The target is an alpha/beta hydrolase from Acinetobacter bereziniae.

Target sequence: MSEFLQQHGFTVFELVYRLPNQDNNDALVPFQDGQRAIQIIRSQAERFHIDPEKIGVLGFSAGGHLAAMLATQSSHQFSTLHDSIDQVSAQPNFVALLYPVISMQTPLDHTHAYKSLMGKNHDSVKQAFFSVILQVNQHTPPIFLAHALDDRITPVQHSLDMQMALDKNKIPYELHLFKNGGHGWSLGKANTETTQWPTLFLVWLKNMNIVETDYSKK

Starting minibinder sequence: MKILIVKVDEDDTLEDVVEKVREAAEEAEEEDGPPSLVFAERDDGEAYVVDWDPGGREYLLRFYRPR

The two are predicted to dock like this:
Amino acid sequence: MSEFLQQHGFTVFELVYRLPNQDNNDALVPFQDGQRAIQIIRSQAERFHIDPEKIGVLGFSAGGHLAAMLATQSSHQFSTLHDSIDQVSAQPNFVALLYPVISMQTPLDHTHAYKSLMGKNHDSVKQAFFSVILQVNQHTPPIFLAHALDDRITPVQHSLDMQMALDKNKIPYELHLFKNGGHGWSLGKANTETTQWPTLFLVWLKNMNIVETDYSKK
Amino acid sequence: MKILIVKVDEDDTLEDVVEKVREAAEEAEEEDGPPSLVFAERDDGEAYVVDWDPGGREYLLRFYRPR
Repeated sequence: MSEFLQQHGFTVFELVYRLPNQDNNDALVPFQDGQRAIQIIRSQAERFHIDPEKIGVLGFSAGGHLAAMLATQSSHQFSTLHDSIDQVSAQPNFVALLYPVISMQTPLDHTHAYKSLMGKNHDSVKQAFFSVILQVNQHTPPIFLAHALDDRITPVQHSLDMQMALDKNKIPYELHLFKNGGHGWSLGKANTETTQWPTLFLVWLKNMNIVETDYSKK
Repeated sequence: MKILIVKVDEDDTLEDVVEKVREAAEEAEEEDGPPSLVFAERDDGEAYVVDWDPGGREYLLRFYRPR
């Protein structure tokens, strides 16, 4: 994925976030690291030769849940403020969600991401907080979605529910549903329509004037 | 804000990079106080940005230049 984006003029940051500590109930660590990463990238935009108003987040599967939480909860303070970087906006300017985990509520509450976040305690407030569709609001950035109809790991209903939430809140979005591909196809699974998604994403960014103003180019 | 630059090898694993960053940051802390960010730079143009959080949280961003 990084090589594909680099070849199309993107500066790419891969977040190597910490896993939750051994108590398994500290579910906030990935979100703390994700939020801080956006703030670091934006704060260092001049050093990276990027536009601080053209920062995107892309996530796959469970990483899609992280990306979607960062999109819908950008003003939530996941960690204690320590320095001037924490004062920089954590809001992504665009988001791509590929076969994402979205809902933590029945009947979509059987994913690995659900088990990792909820543990043994089924607190309805905690479950609602991590159900991204309940957190979509008028400040949510534009979102690109892609999912295969035959995904048996993360049911396509996750993306369909997200689409409905985005539409209800009048958020710009694009959703691509592929007949075949299953789960985990990354840049696309050979001999399936999923190979189209990277090009569809680049076109979407161009139509939104994000790519044409990508200052990561020389 | 304090930024520390550390050279790392192309063959270094992520664990090697983290250890080199930690050693350099601890040495700098004794001299001039803790850094805020550490840039671990490779000769091939790849880099890692390490958040040196005084609260004990550390993570890496892997930086890739456009081609």

All structures and binding changes described here were predicted by computation, not measured.

## Variant 1: positions 53 and 64

Predicted affinity rose with p.Asp53Ala/p.Tyr64Lys, which became the parent sequence. On binder strand 4, Tyr64 had hydrogen-bonded to target Glu14. Lysine formed a salt bridge instead and kept the backbone bond to target Val12, while giving up packing against Ser2 and Val12. The binder's new loop alanine only grazed target Arg36 and Asp83. The charge pair may explain the gain, though neither mutation was tested alone.

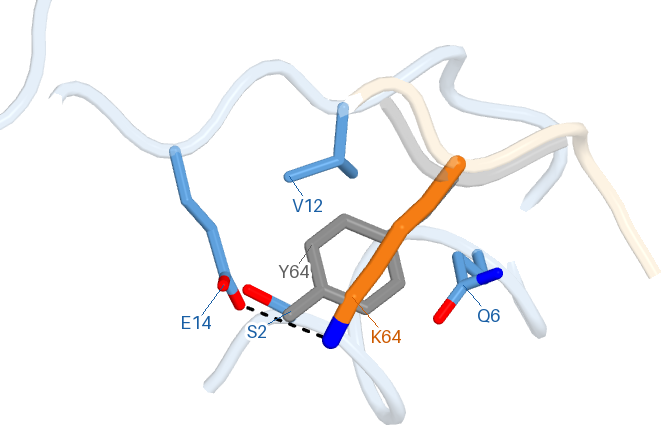
Binder p.Tyr64Lys with target Ser2, Gln6, Val12 and Glu14; the old side chain is gray, the new one orange and target residues blue. The close-ups each come from a single predicted structure, whose polar contacts are dashed; the text counts only contacts that most of the models share.

## Variant 2: positions 37, 57 and 67

The p.Leu37Lys/p.Arg57Glu/p.Arg67Met variant came out far behind in the prediction and was dropped. It could not be placed reliably on the target, so its contacts are unknown. In the parent sequence, Leu37 on strand 2 lay against target Ile40, Gln44 and Ile85, a largely nonpolar patch where a charge would probably be costly. Methionine also could not replace binder Arg67's salt bridge to target Glu3.

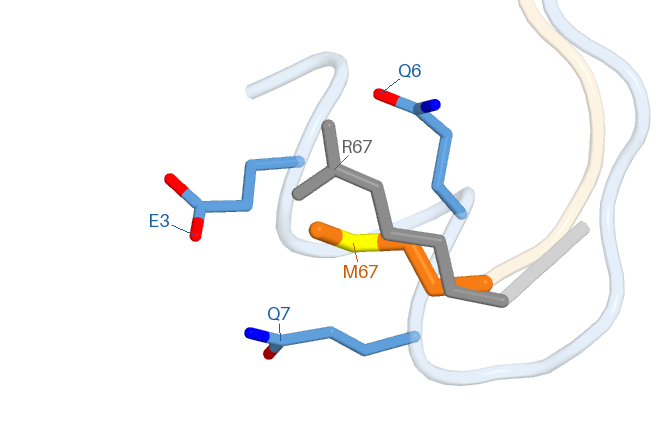
Binder p.Arg67Met with target Glu3, Gln6 and Gln7.

## Variant 3: positions 1, 26 and 59

The combination p.Met1Val/p.Glu26Lys/p.Tyr59Pro was predicted to strengthen binding and was carried forward. Binder Val1 met target Ile85 as methionine had, and helix position 26 stayed out of contact. In the loop before strand 4, Pro59 kept tyrosine's contact with target Asp33 but not with Arg36. The contacts do not explain the gain; proline may have helped by stiffening the loop.

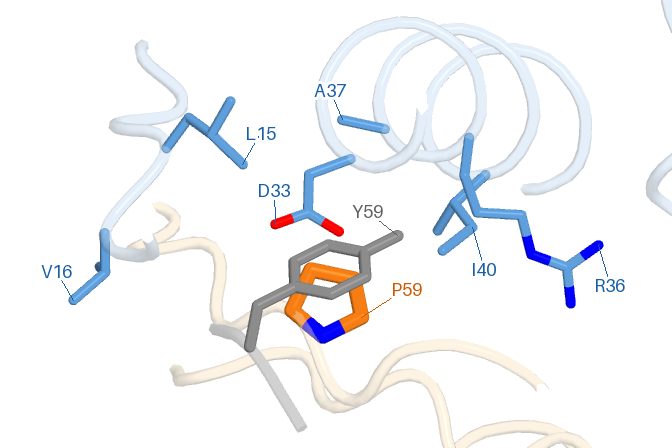
Binder p.Tyr59Pro with target residues including Asp33 and Arg36.

## Variant 4: positions 39 and 60

Predicted affinity decreased with p.Phe39Val/p.Leu60Phe, so the parent sequence stood. On binder strand 2, Phe39 had rested against target Arg47 and Phe48, whereas the shorter valine scarcely reached Arg47. On strand 4, Phe60 kept leucine's packing and backbone hydrogen bond with target Val16. Losing the ring at 39 is a plausible cause, although position 60 may have contributed.

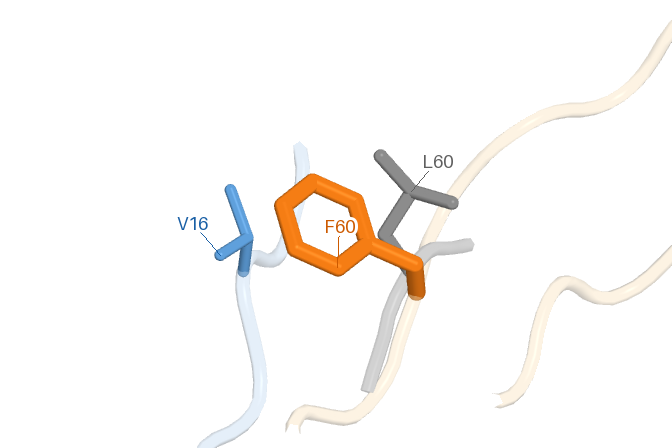
Binder p.Leu60Phe beside target Val16.

## Variant 5: positions 57, 61 and 66

Together, p.Arg57Val/p.Leu61Met/p.Pro66Met were expected to reduce affinity and were not kept. Valine lost the loop arginine's salt bridge to target Asp26 and hydrogen bond to Gln32. Near the binder's end, Met66 touched target Gln6 rather than the Gly9, Phe10 and Thr11 that proline had covered. Met61 on strand 4 added contacts with target Phe13 and Ile40, but any benefit was apparently outweighed.

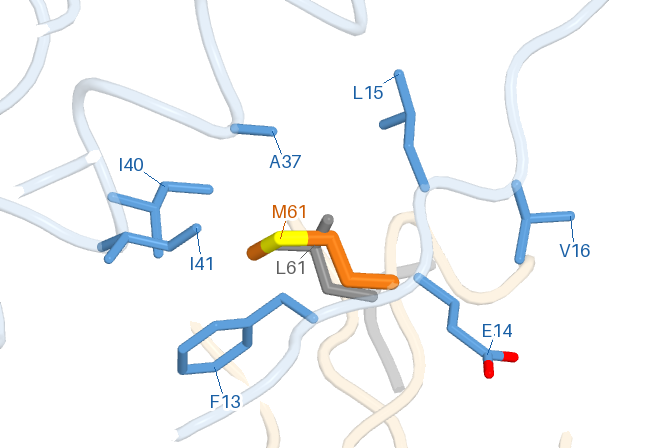
Binder p.Leu61Met among target Phe13, Leu15, Ala37, Ile40 and Ile41.

## Variant 6: positions 37, 41 and 60

With p.Leu37Trp/p.Glu41Ala/p.Leu60Ile, predicted affinity fell sharply, and the variant was discarded. Binder Trp37 kept contact with target Gln44 but traded Ile40 and Ile85 for Arg47 and Phe48, while binder Phe39 lost its contact with Arg47. The indole may have been too large for leucine's site. Binder Ala41 gave up only a marginal contact with target Arg47, and Ile60 kept the interactions with target Val16.

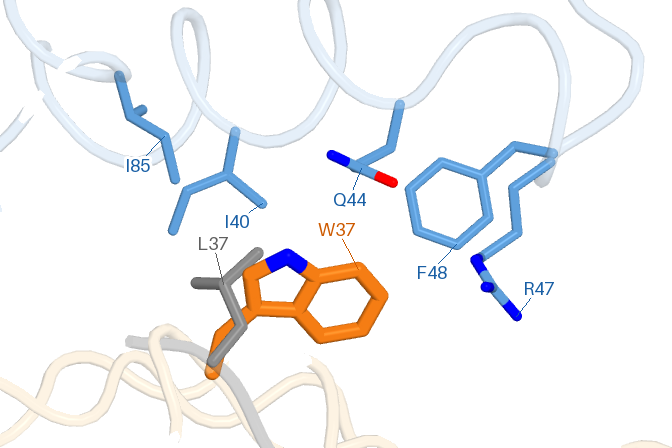
Binder p.Leu37Trp with target Ile40, Gln44, Arg47, Phe48 and Ile85.

## Variant 7: position 60

On its own, p.Leu60Tyr was predicted to weaken binding and was not adopted. Tyrosine made the same backbone bond and packing with target Val16 as leucine, so the contacts offer no explanation. A rigid aromatic ring may suit this strand position less well than an aliphatic chain.

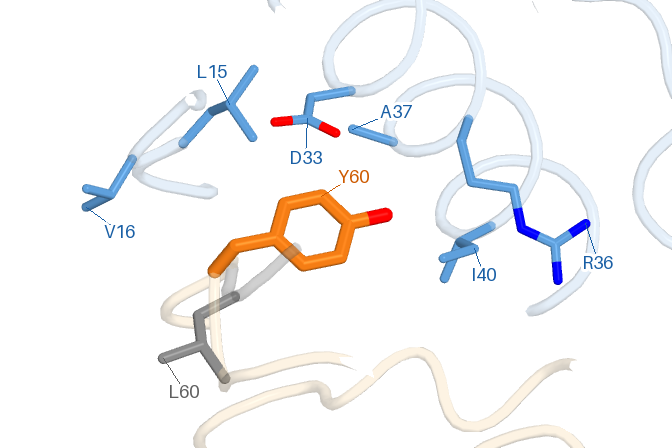
Binder p.Leu60Tyr with target residues including Leu15, Val16 and Asp33.

## Variant 8: position 59

The p.Pro59Asn mutation came out behind in the prediction, and proline stayed. Asparagine kept the contact with target Asp33 and added a hydrogen bond to it. A polar bond must compete with water, and this one may not have repaid the loss of proline's restraint on the loop.

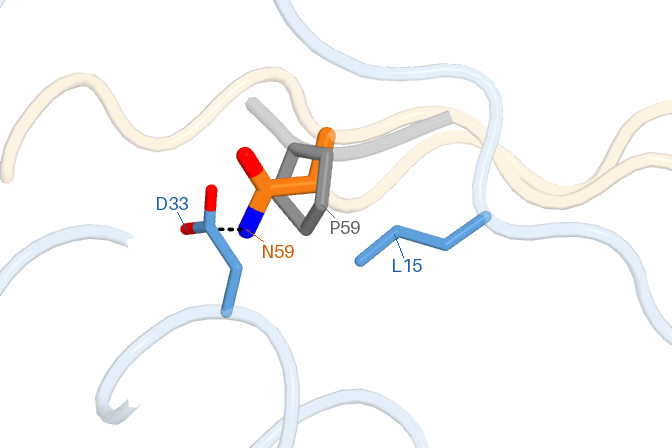
Binder p.Pro59Asn near target Leu15 and Asp33.

## Variant 9: positions 51, 60 and 64

Predicted affinity decreased greatly with p.Asp51Glu/p.Leu60Ile/p.Lys64Gly, leaving the parent sequence in place. Glu51 on binder strand 3 preserved the salt bridge to target Arg36, and Ile60 still met target Val16. Binder Gly64 kept its backbone bond to target Val12 but lost the Glu14 salt bridge and the packing against Gln6 and Glu14. Glycine also tends to destabilize strands, making it the likeliest cause among the three.

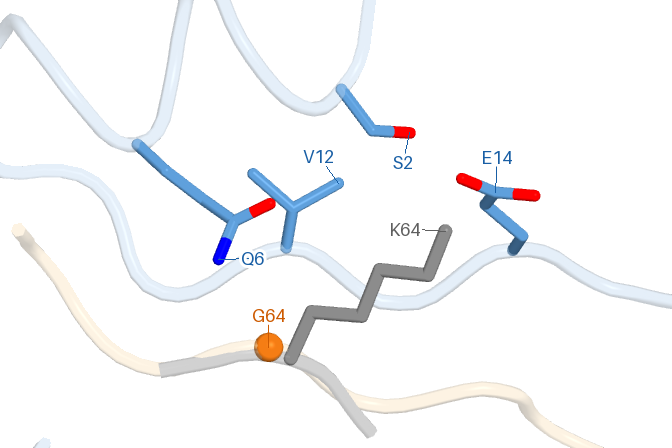
Binder p.Lys64Gly with target Ser2, Gln6, Val12 and Glu14.

## Variant 10: position 54

The single mutation p.Pro54Lys was expected to enhance affinity and entered the parent sequence. The loop proline had offered only a backbone hydrogen bond to target His82. Lysine formed a salt bridge with target Asp86, hydrogen-bonded to the Thr80 backbone, and lay against His82 and Arg36. These interactions apparently outweighed repulsion from that nearby arginine.

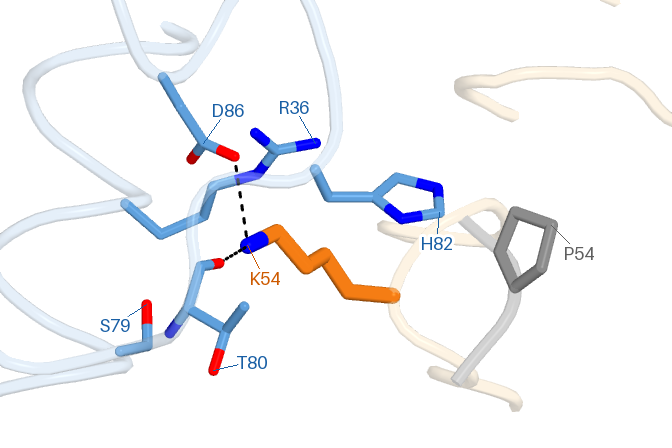
Binder p.Pro54Lys with target Arg36, Thr80, His82 and Asp86, the old binder overlaid on the new pose.

## Variant 11: positions 43, 46 and 63

The p.Asp43Pro/p.Glu46Asp/p.Phe63Ala variant came out ahead in the prediction and became the parent sequence. Binder positions 43 and 46 had no stable target contact before or after. On strand 4, Ala63 still met target Phe13 and Phe48 but no longer Thr11, while binder Phe39 gained contact with target Gln44. The smaller residue may have let the binder seat better, but the other mutations could have acted through its fold.

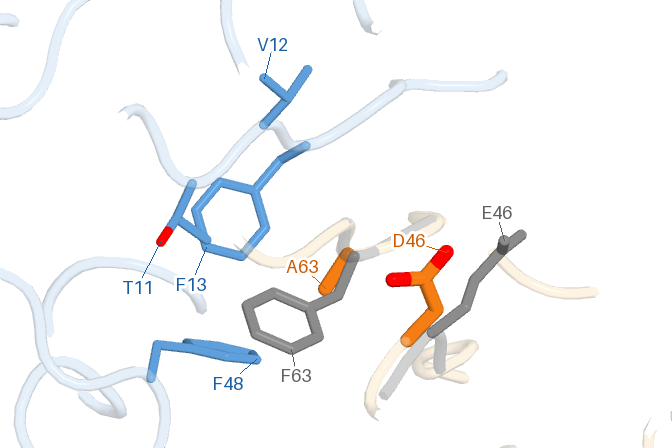
Binder p.Glu46Asp/p.Phe63Ala with target Thr11, Val12, Phe13 and Phe48.

## Variant 12: positions 51 and 54

The pair p.Asp51Ala/p.Lys54Glu was predicted to weaken binding substantially and was rejected. Binder Ala51 still touched target Arg36 and Ile40 but could not form the salt bridge to Arg36. Binder Glu54 lost all of lysine's contacts, possibly repelled by target Asp86. Removing two charge pairs probably drove the loss, though their shares cannot be separated.

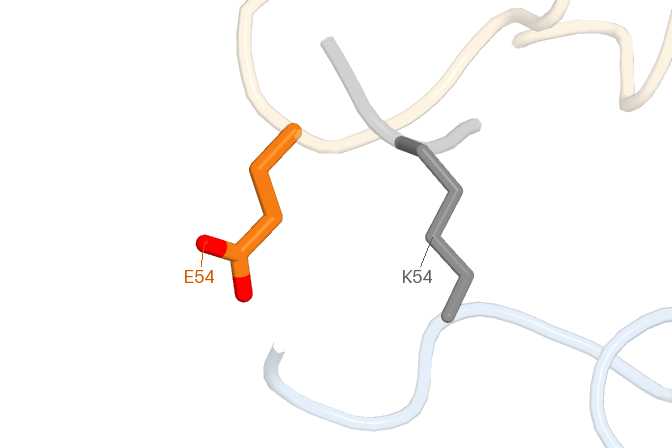
Binder p.Lys54Glu, the old binder overlaid on the new pose, with no target residue near enough to draw.

## Variant 13: position 60

Predicted affinity was essentially unchanged by p.Leu60Met, so leucine remained. In this parent sequence, Leu60 lay against target Leu15, Asp33 and Ala37. Methionine met target Ala37 and Ile40 and preserved the backbone bond to Val16, suggesting an even exchange of packing between two nonpolar chains of similar size.

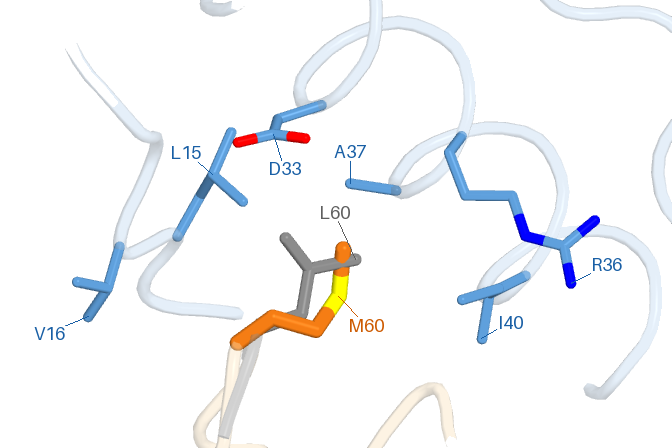
Binder p.Leu60Met with target Leu15, Val16, Asp33, Ala37 and Ile40.

## Variant 14: position 64

The p.Lys64Phe variant came out about level in the prediction and was not carried forward. Phenylalanine lost the salt bridge to target Glu14 but still lay against Gln6 and Glu14, kept the Val12 backbone bond and added packing on Val12. The extra nonpolar contact may have compensated for the charge pair.

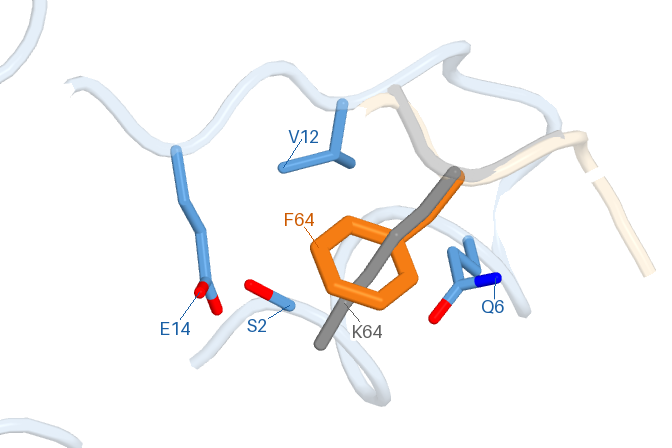
Binder p.Lys64Phe with target Ser2, Gln6, Val12 and Glu14.

## Variant 15: positions 49, 53 and 65

A large fall in predicted affinity ruled out p.Val49Gly/p.Ala53Tyr/p.Arg65Leu. On binder strand 3, Gly49 lost valine's glancing contacts with target Ile40 and Phe48. Binder Tyr53 leaned on target His82 in place of alanine's backbone hydrogen bond, while Leu65 kept the backbone bond to target Gln6. These modest changes hardly explain so large a loss; glycine may also have loosened the binder's sheet.

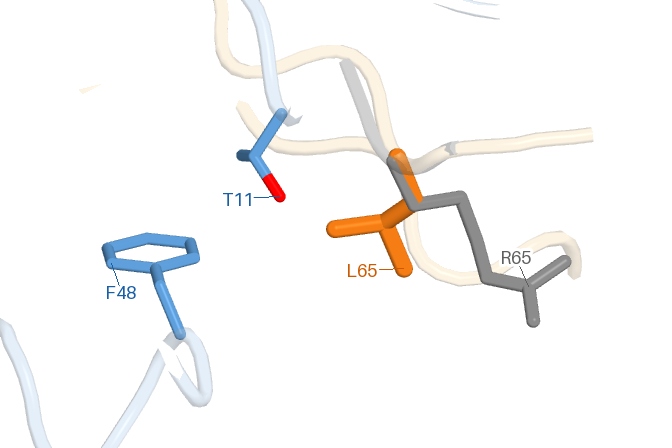
Binder p.Arg65Leu with target Thr11 and Phe48.

## Variant 16: positions 37 and 67

The mutations p.Leu37His/p.Arg67Glu were expected to reduce affinity greatly and were set aside. Binder His37 only brushed target Ile40, Gln44 and Ile85, where leucine had packed. The terminal Glu67 kept its backbone bond and packing with target Gln6 and also reached Gln7. Poorer nonpolar packing at 37 seems the likelier cause, although the charge reversal may have mattered.

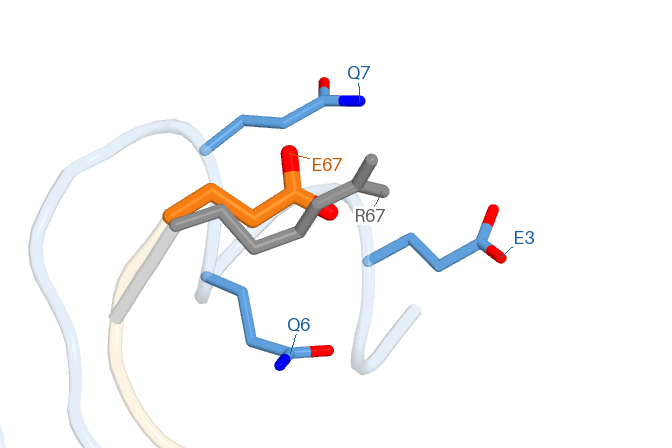
Binder p.Arg67Glu with target Glu3, Gln6 and Gln7.

## Variant 17: positions 60, 63 and 64

Predicted affinity fell with p.Leu60Trp/p.Ala63Phe/p.Lys64Tyr, and the parent sequence was retained. Binder Trp60 gained target Arg36 and Ile40 but left Asp33, and Phe63 regained target Thr11. Binder Tyr64 replaced the salt bridge to target Glu14 with a hydrogen bond. Since the last two mutations restored starting residues, the loss may reflect undone gains as well as excess bulk at 60.

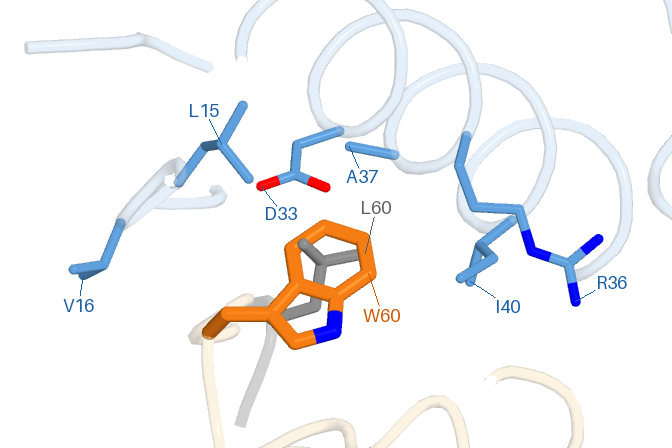
Binder p.Leu60Trp with target Leu15, Asp33, Arg36, Ala37 and Ile40.

## Variant 18: positions 5 and 59

The p.Ile5Trp/p.Pro59Val variant was predicted to weaken binding and was not kept. On binder strand 1, Trp5 pressed against target Arg47, which isoleucine had hardly reached, while binder Phe39 lost that contact. Val59, like proline, only skimmed target Val16. Competition for Arg47 or a more flexible loop could account for the result.

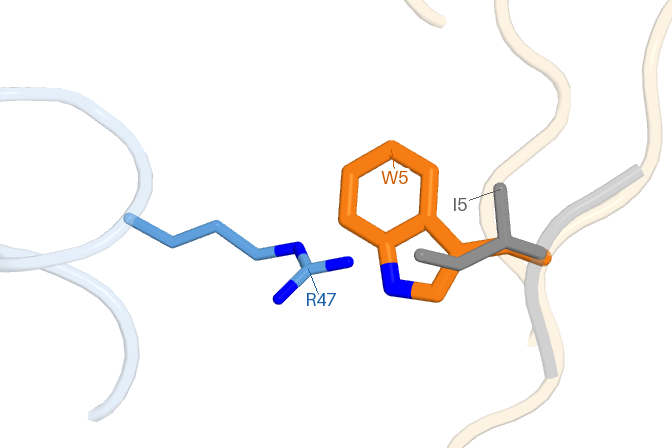
Binder p.Ile5Trp beside target Arg47.

## What the predictions favor

The best design was variant 11, which came out far ahead of the start in the prediction and had a confidently modelled interface. It carried p.Met1Val/p.Glu26Lys/p.Asp43Pro/p.Glu46Asp/p.Asp53Ala/p.Pro54Lys/p.Tyr59Pro/p.Phe63Ala/p.Tyr64Lys.

Final sequence: VKILIVKVDEDDTLEDVVEKVREAAKEAEEEDGPPSLVFAERPDGDAYVVDWAKGGREPLLRAKRPR

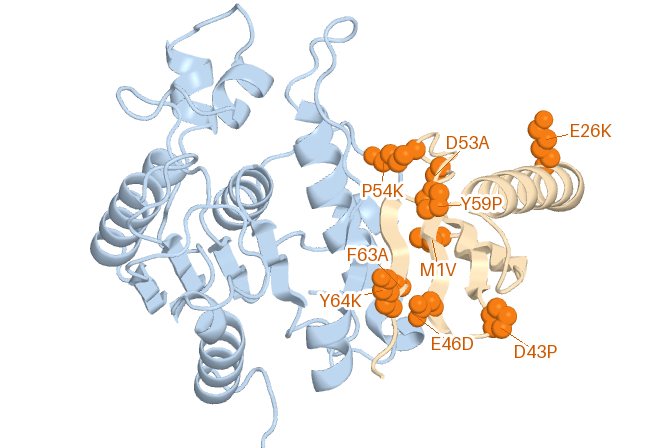
The final complex, with the target pale blue, the binder pale orange and side chains that differ from the start as orange spheres.

The predictions favor a binder strand whose backbone at 60, 62 and 64 pairs with target Val16, Glu14 and Val12. Along it, they favor leucine or methionine at 60, with Leu61 against target Leu15, Ala37 and Ile41. Alanine sufficed at binder position 63, and lysine or phenylalanine served about equally at 64. Prolines at 59 and 66 flanked the strand, the latter covering target Gly9 to Thr11.

Beside the strand, the favored designs kept binder Leu37 against target Ile40, Gln44 and Ile85, and binder Phe39 against target Arg47 and Phe48. Two further charge pairs completed the site: binder Asp51 with target Arg36, and binder Lys54 with target Asp86. Lys54 gave the only predicted gain traced to a single mutation.

The predictions argue directly against tyrosine at binder position 60 and asparagine at 59. With less certainty, since the mutations came in groups, they disfavor charged, polar or oversized residues at 37, a small residue at 39, other aromatics at 60, glycine in the strands, and loss of the charge pairs at 51 and 54.